Engineer: The target is a peptidoglycan-associated protein from candidate phyla bacteria: MTPPPPTPPPTVTPPPTVTPPPTTGPSPTGPQPPRVSEFTENPNLKDIHFDFDKYNIRPGDAKILDANASWLKSNAGNLVLIEGHCDERGTNEYNLALGERRAKSTMNYLVAQGVQASRITIISYGKERPLCPEHNEGCWSRNRRSHFLTKAQ

The starting design is a 69-residue minibinder: GEKTFKEAYRELHELIRENIQAFMNAEDQREFMRLFSEFIRLVDEGASEEELAEAVKRRIRFYREALSR

The two are predicted to dock like this:
Amino acid sequence: MTPPPPTPPPTVTPPPTVTPPPTTGPSPTGPQPPRVSEFTENPNLKDIHFDFDKYNIRPGDAKILDANASWLKSNAGNLVLIEGHCDERGTNEYNLALGERRAKSTMNYLVAQGVQASRITIISYGKERPLCPEHNEGCWSRNRRSHFLTKAQ
Amino acid sequence: GEKTFKEAYRELHELIRENIQAFMNAEDQREFMRLFSEFIRLVDEGASEEELAEAVKRRIRFYREALSR
């Protein structure tokens, strides 16, 4: 699979931060997390998973990515952020790099399926954001994943 | 001092998450990906945490400069 070229990026010069939103839409009252026009969870884009210390796309996960790509092509107004994640084993630095590799493999697959590279950004959390704390394969296999967030343009 | 690498990587995360639309022209995207690959290479070569922090700071500076254009 060819790595995505640095294709024409998303065109925007400034972040759409409109930061702080011109909207003062309904905010929670209490302590407020930083409210930004950010990437949010998207149930239409399912996680894929990886074998220990690997970043190749497994055949079952390729089917999931095919569905994710179809959704993204049908919903062209969405930018996607791919988060790479790892289980706890290894140093933080090693796992940050492995997570970047996983996210890049995921991006490369989506680009090969016709999603424009300019709509995709990748980031790694390494082992810093586990789904579960247990020190066993049941938990570790869940943590070895690429996770998807979207932001409407 | 304390782990500036971890702090720098978190800053990079926030910058990316807040400013994704800033992946602009193909030249900037290519350079961002080159810096991405450089970080991975340094980890593979066993670079010190200080070297990794500097690599991340270079990614942050590039990203901020691209945003300001």

Where do they meet?

Analyst: The binder's three helices cover a target helix bearing E93, L96, A97, E100, R101 and K104. Its first helix and the following loop also reach the neighboring target strands, around L79, L81, E83 and T121 to S124. All structures and binding effects here are computed estimates that only experiments could confirm. The best design so far, the parent, is the basis for each mutation and comparison.

Engineer: What does E49N do? Binder E49, in helix 3, lies against the like-charged target E93.

Analyst: It is predicted to be neutral, so the parent stays. N49 hydrogen-bonds to E93, but the binder shifts and its I20 loses target L79, perhaps offsetting any relief from repulsion.

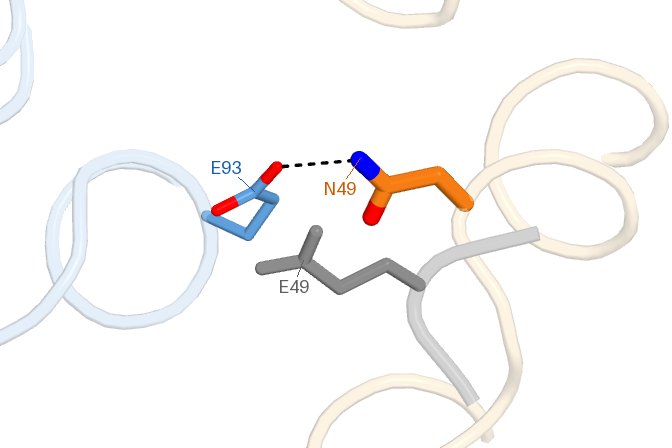
E49N beside target E93, with the old side chain gray, the new one orange and target residues blue. In every panel, a dashed line is a polar contact in that particular model; the text counts only contacts that most of the models share.

Engineer: And N19D? N19, in binder helix 1, has no steady target contact.

Analyst: It is predicted to be strongly deleterious and is dropped. No reliable binding arrangement emerges, and the contacts don't explain why.

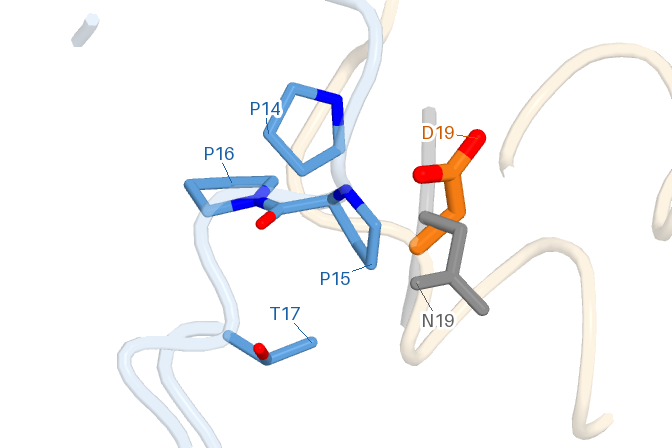
N19D overlaid on the parent's pose, with target P14 to T17.

Engineer: Binder loop residue I20 rests on target F39, L79 and T121. What about I20L?

Analyst: That is predicted to be harmless, without displacing the parent. The pose shifts and L20 keeps only L79 of those three, suggesting the other two contacts are dispensable.

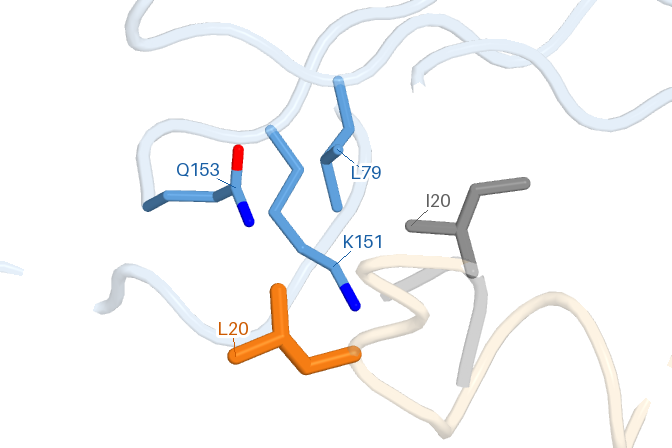
I20L near target L79, K151 and Q153, with the parent overlaid on the new pose.

Engineer: And I20G, removing that same side chain?

Analyst: This design is predicted to bind much more tightly and becomes the parent. G20 only grazes target T121, but the binder resettles: its Q21 gains a backbone hydrogen bond to T121, A22 meets target L79, and Q29 meets target S118. Glycine's small size and flexibility probably allow a fit that isoleucine and leucine prevent.

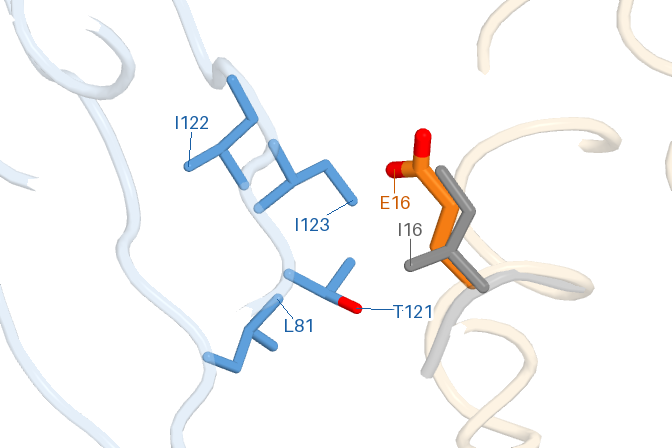
I16E overlaid on the parent's pose, with target L81 and T121 to I123.

Engineer: Which parent does I16E belong with? I16, in binder helix 1, sits against target I123.

Analyst: I16E comes between I20L and I20G, so its parent is still the starting design. It is expected to hurt badly and is not kept. No convincing complex forms, probably because burying a charge against a hydrophobic side chain is costly. Only I20G, which follows it, carries forward.

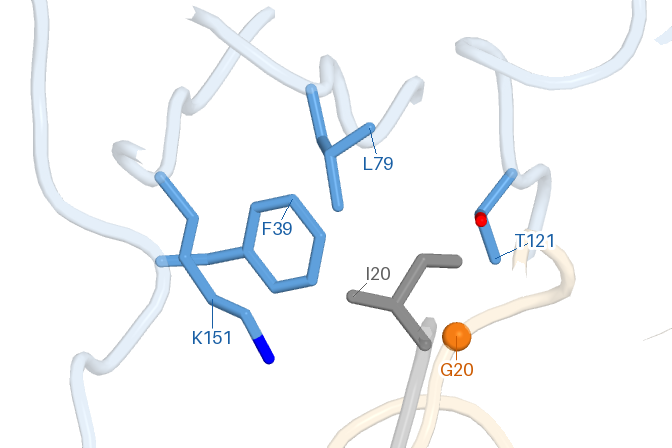
I20G with target F39, L79, T121 and K151.

Engineer: How about Q21I/R59W? Binder Q21 holds the loop to target T121, while R59 in helix 3 forms a salt bridge with target E100.

Analyst: The pair is predicted to be very harmful and is discarded. The binder docks differently, with I21 on target E93 and W59 on target L96. Either mutation could be responsible.

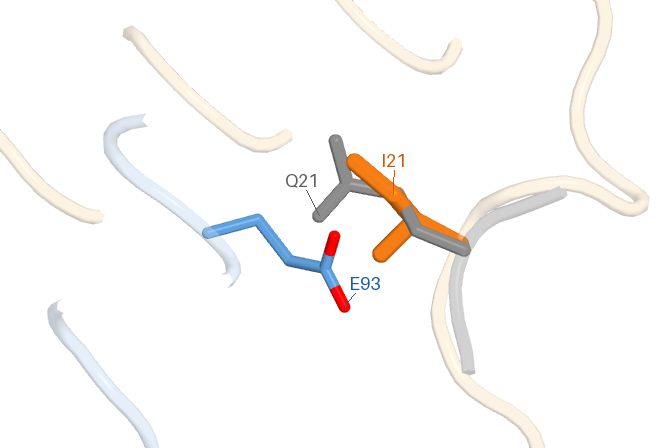
Q21I near target E93, with the parent overlaid on the new pose.

Engineer: Y9, in binder helix 1, touches target L96 and hydrogen-bonds to E100. What happens with Y9F?

Analyst: It is predicted to bind far more weakly, so tyrosine stays. The variant has no dependable pose. Only a hydroxyl is removed, which suggests that its bond to E100 is an important anchor.

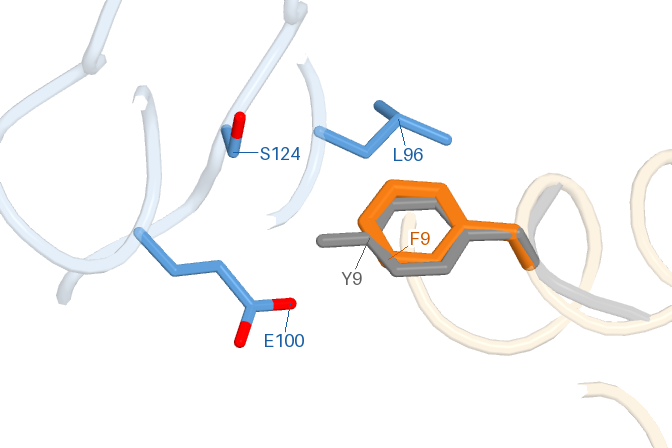
Y9F overlaid on the parent's pose, with target L96, E100 and S124.

Engineer: And K6Q/D44R? K6 in binder helix 1 brushes target E128, and D44 in helix 2 pairs with target R101.

Analyst: Together they are predicted to be severely deleterious, and neither is kept. The binder's placement becomes uncertain. Repulsion between R44 and target R101 is plausible, though K6Q may contribute.

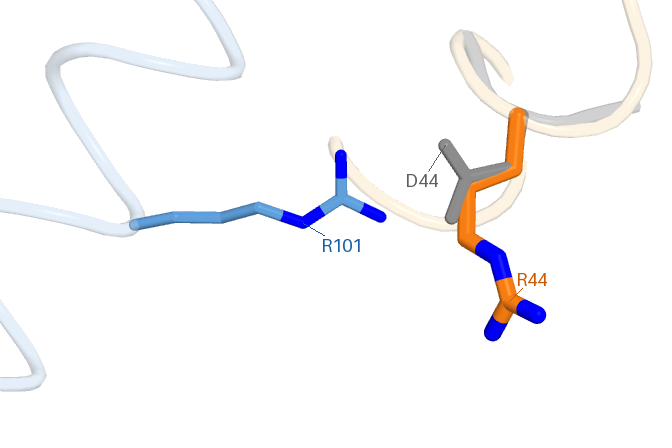
D44R overlaid on the parent's pose, with target R101.

Engineer: What of E18R/Q29R? E18 in binder helix 1 just reaches target K151, and Q29 in helix 2 rests on target S118.

Analyst: The pair is predicted to be beneficial and joins I20G in the new parent. R18 makes a backbone hydrogen bond with K151, while R29 stays on S118. That bond, or removing a negative charge, may help, but neither mutation can be credited alone.

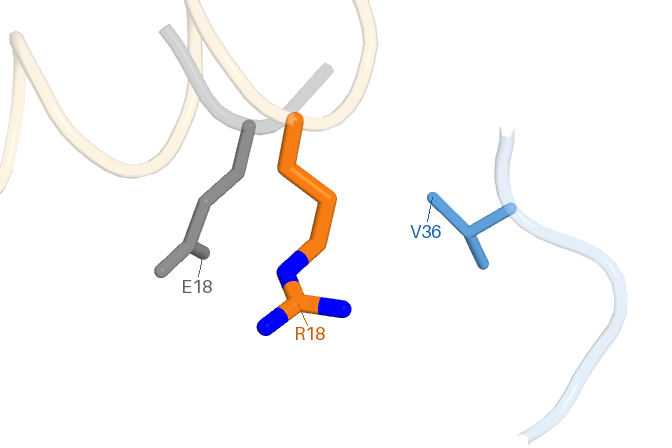
E18R with target V36.

Engineer: R41, in binder helix 2, makes no lasting target contact. Does R41E matter?

Analyst: It is predicted to be neutral, leaving the parent unchanged. E41 also stays clear of the target, which probably explains the tolerance, although binder I40 loses a contact with target E100.

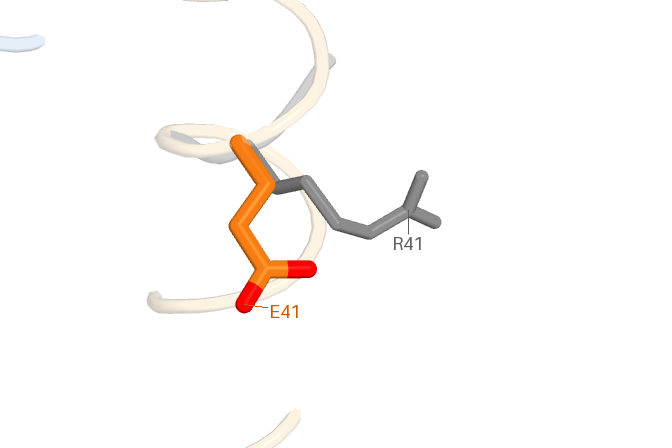
R41E, with no target residue close enough to draw.

Engineer: And F36M? F36, in binder helix 2, lies against target E100 and I122.

Analyst: It is expected to help and is carried forward. M36 keeps both contacts and adds target K104. Binder Y9 now packs against E100, while I40 loses that contact. Flexible methionine may fit between the target's helix and strand better than a rigid ring.

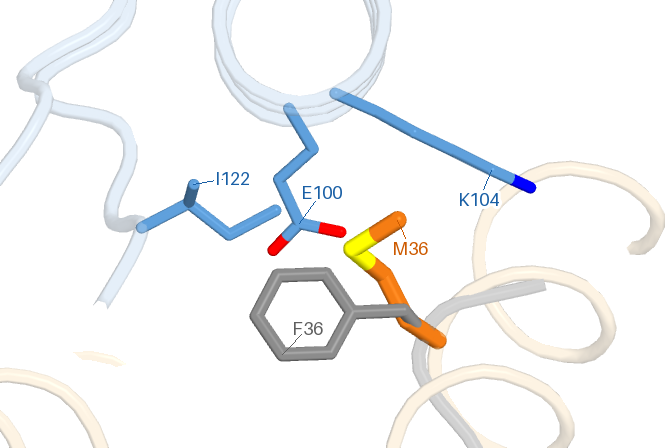
F36M with target E100, K104 and I122.

Engineer: What about Q21T/D44E? Binder Q21 now hydrogen-bonds to target T121 and the I122 backbone, and D44 pairs with target R101.

Analyst: This is predicted to be harmless, but the parent stands. T21 keeps the backbone bond and adds bonds to T121 and the target's I120 backbone, while E44 preserves the salt bridge. Both seem to be equivalent substitutes.

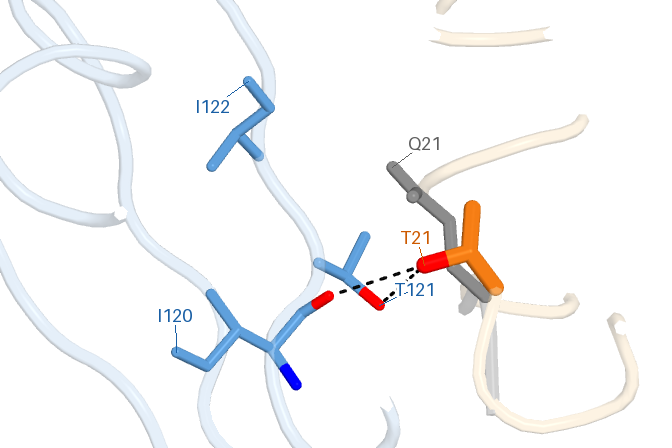
Q21T with target I120, T121 and I122.

Engineer: And R17F/M36Y? R17, in binder helix 1, lies across target L81 and I123, pairs with E83 and hydrogen-bonds to Y125. Binder M36 touches target E100, K104 and I122.

Analyst: The design is predicted to bind much more weakly and is set aside. F17 meets target F39, L81 and L149 but loses the polar links. Y36 keeps its packing and bonds to the target backbone at E100 and R101. Binder H13 loses its bond to target S124, and M33 leaves target M107 and I122. Lost charge pairing or crowding by tyrosine could be the cause.

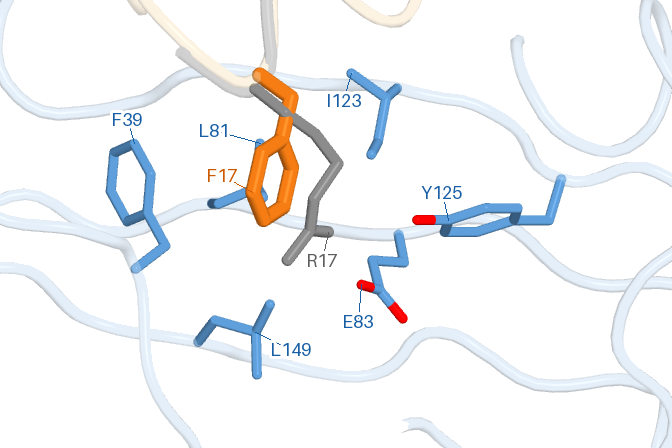
R17F with target F39, L81, E83, I123, Y125 and L149.

Engineer: How does H13L/R59K fare? H13, in binder helix 1, touches target I123 and Y125 and bonds to the S124 backbone. Binder R59 pairs with target E100.

Analyst: It is predicted to be neutral and is not adopted. L13 retains the packing and K59 the salt bridge, so the histidine's hydrogen bond appears optional.

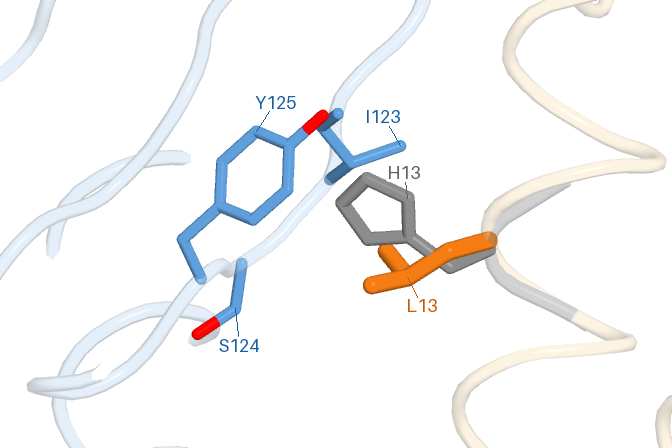
H13L with target I123, S124 and Y125.

Engineer: What about D44Q, at the binder's salt bridge to target R101?

Analyst: It is expected to make little difference, and the parent remains. Q44 only skims R101, suggesting that this bridge contributes little.

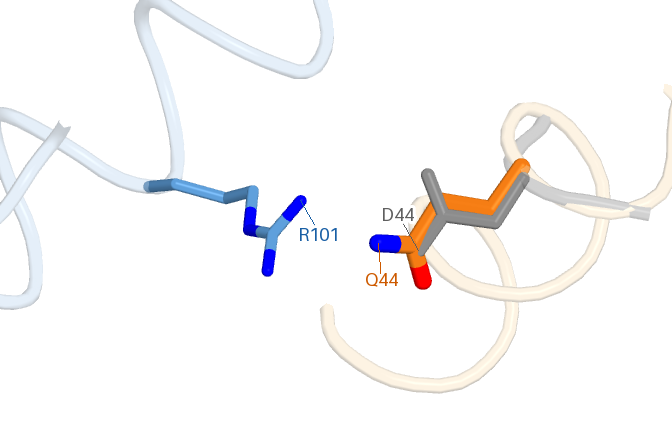
D44Q with target R101.

Engineer: And F39R/R59Y? The binder's own F39, in helix 2, covers target A97 and E100, and R59 pairs with that glutamate.

Analyst: The combination is predicted to be highly harmful and is rejected. R39 takes over the salt bridge, Y59 has no steady contact, the pose shifts, and binder M36 loses target K104. The relocated bridge apparently cannot make up for the lost contacts, though the two mutations' effects aren't separable.

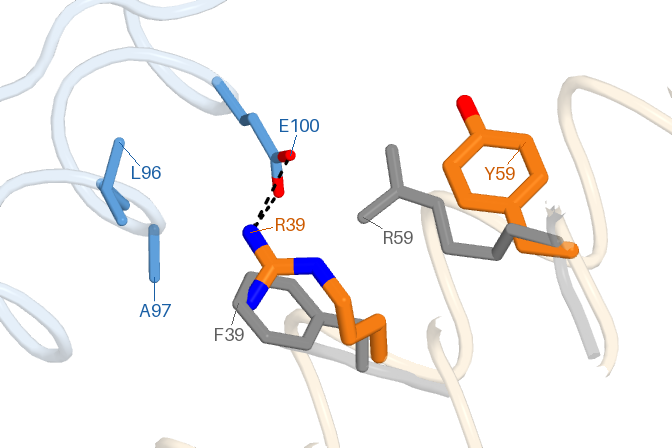
F39R/R59Y with target L96, A97 and E100.

Engineer: What does F5G/R18M do in binder helix 1? F5 lies on target E93 and L96, while R18 only grazes target K151 in this parent.

Analyst: It is expected to hurt, so neither mutation stays. G5 loses the packing, M18 brushes target R35, S37 and K151, and binder S37 loses a hydrogen bond to target K104. Binder F39 and I40 gain contacts with target L96 and E100, respectively. Losing the ring or loosening the helix with glycine may explain it, but R18M could contribute.

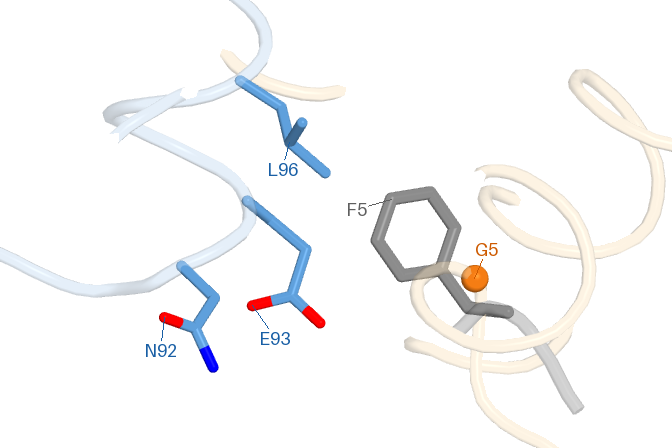
F5G with target N92, E93 and L96.

Engineer: And I16T, where binder helix 1 meets target I123?

Analyst: It is predicted to be neutral, so I16 stays. T16 still touches I123, although binder H13 loses its bond to target S124. Threonine is branched and uncharged, which probably lets it serve where glutamate cannot.

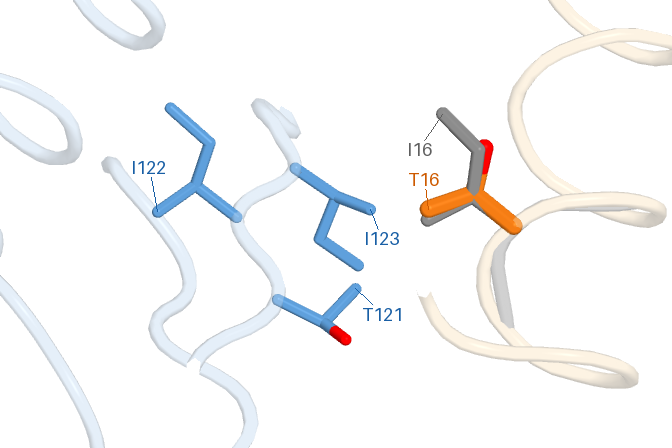
I16T with target T121, I122 and I123.

Engineer: Which design comes out best?

Analyst: E18R/I20G/Q29R/F36M, which has a confidently modelled interface and is predicted to bind much more tightly than the start: GEKTFKEAYRELHELIRRNGQAFMNAEDRREFMRLMSEFIRLVDEGASEEELAEAVKRRIRFYREALSR

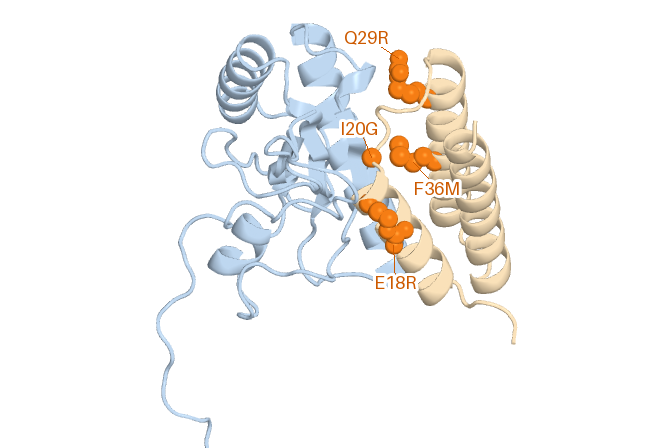
The final complex, with the target pale blue, the binder pale orange and side chains that differ from the start as orange spheres.

Engineer: What does this target want from a binder?

Analyst: Along the target strands, the predictions favor glycine at binder position 20, with a backbone hydrogen bond from position 21 to target T121. They favor uncharged packing against target I123 from positions 13 and 16, and probably R17 opposite target E83. Arginines at 18 and 29 are favored as a pair.

On the target helix, they favor surrounding E100 with the binder's Y9 hydroxyl, a flexible methionine at 36 and, less certainly, phenylalanine at 39 and a positive residue at 59. Binder F5 is probably worth keeping against target L96, while position 44 tolerates an acid or glutamine.

They disfavor glutamate at 16, aspartate at 19 and losing the Y9 hydroxyl. Arginine at 39 or 44, aromatics at 17 or 59, and glycine at 5 also look risky, though that evidence comes only from paired mutations.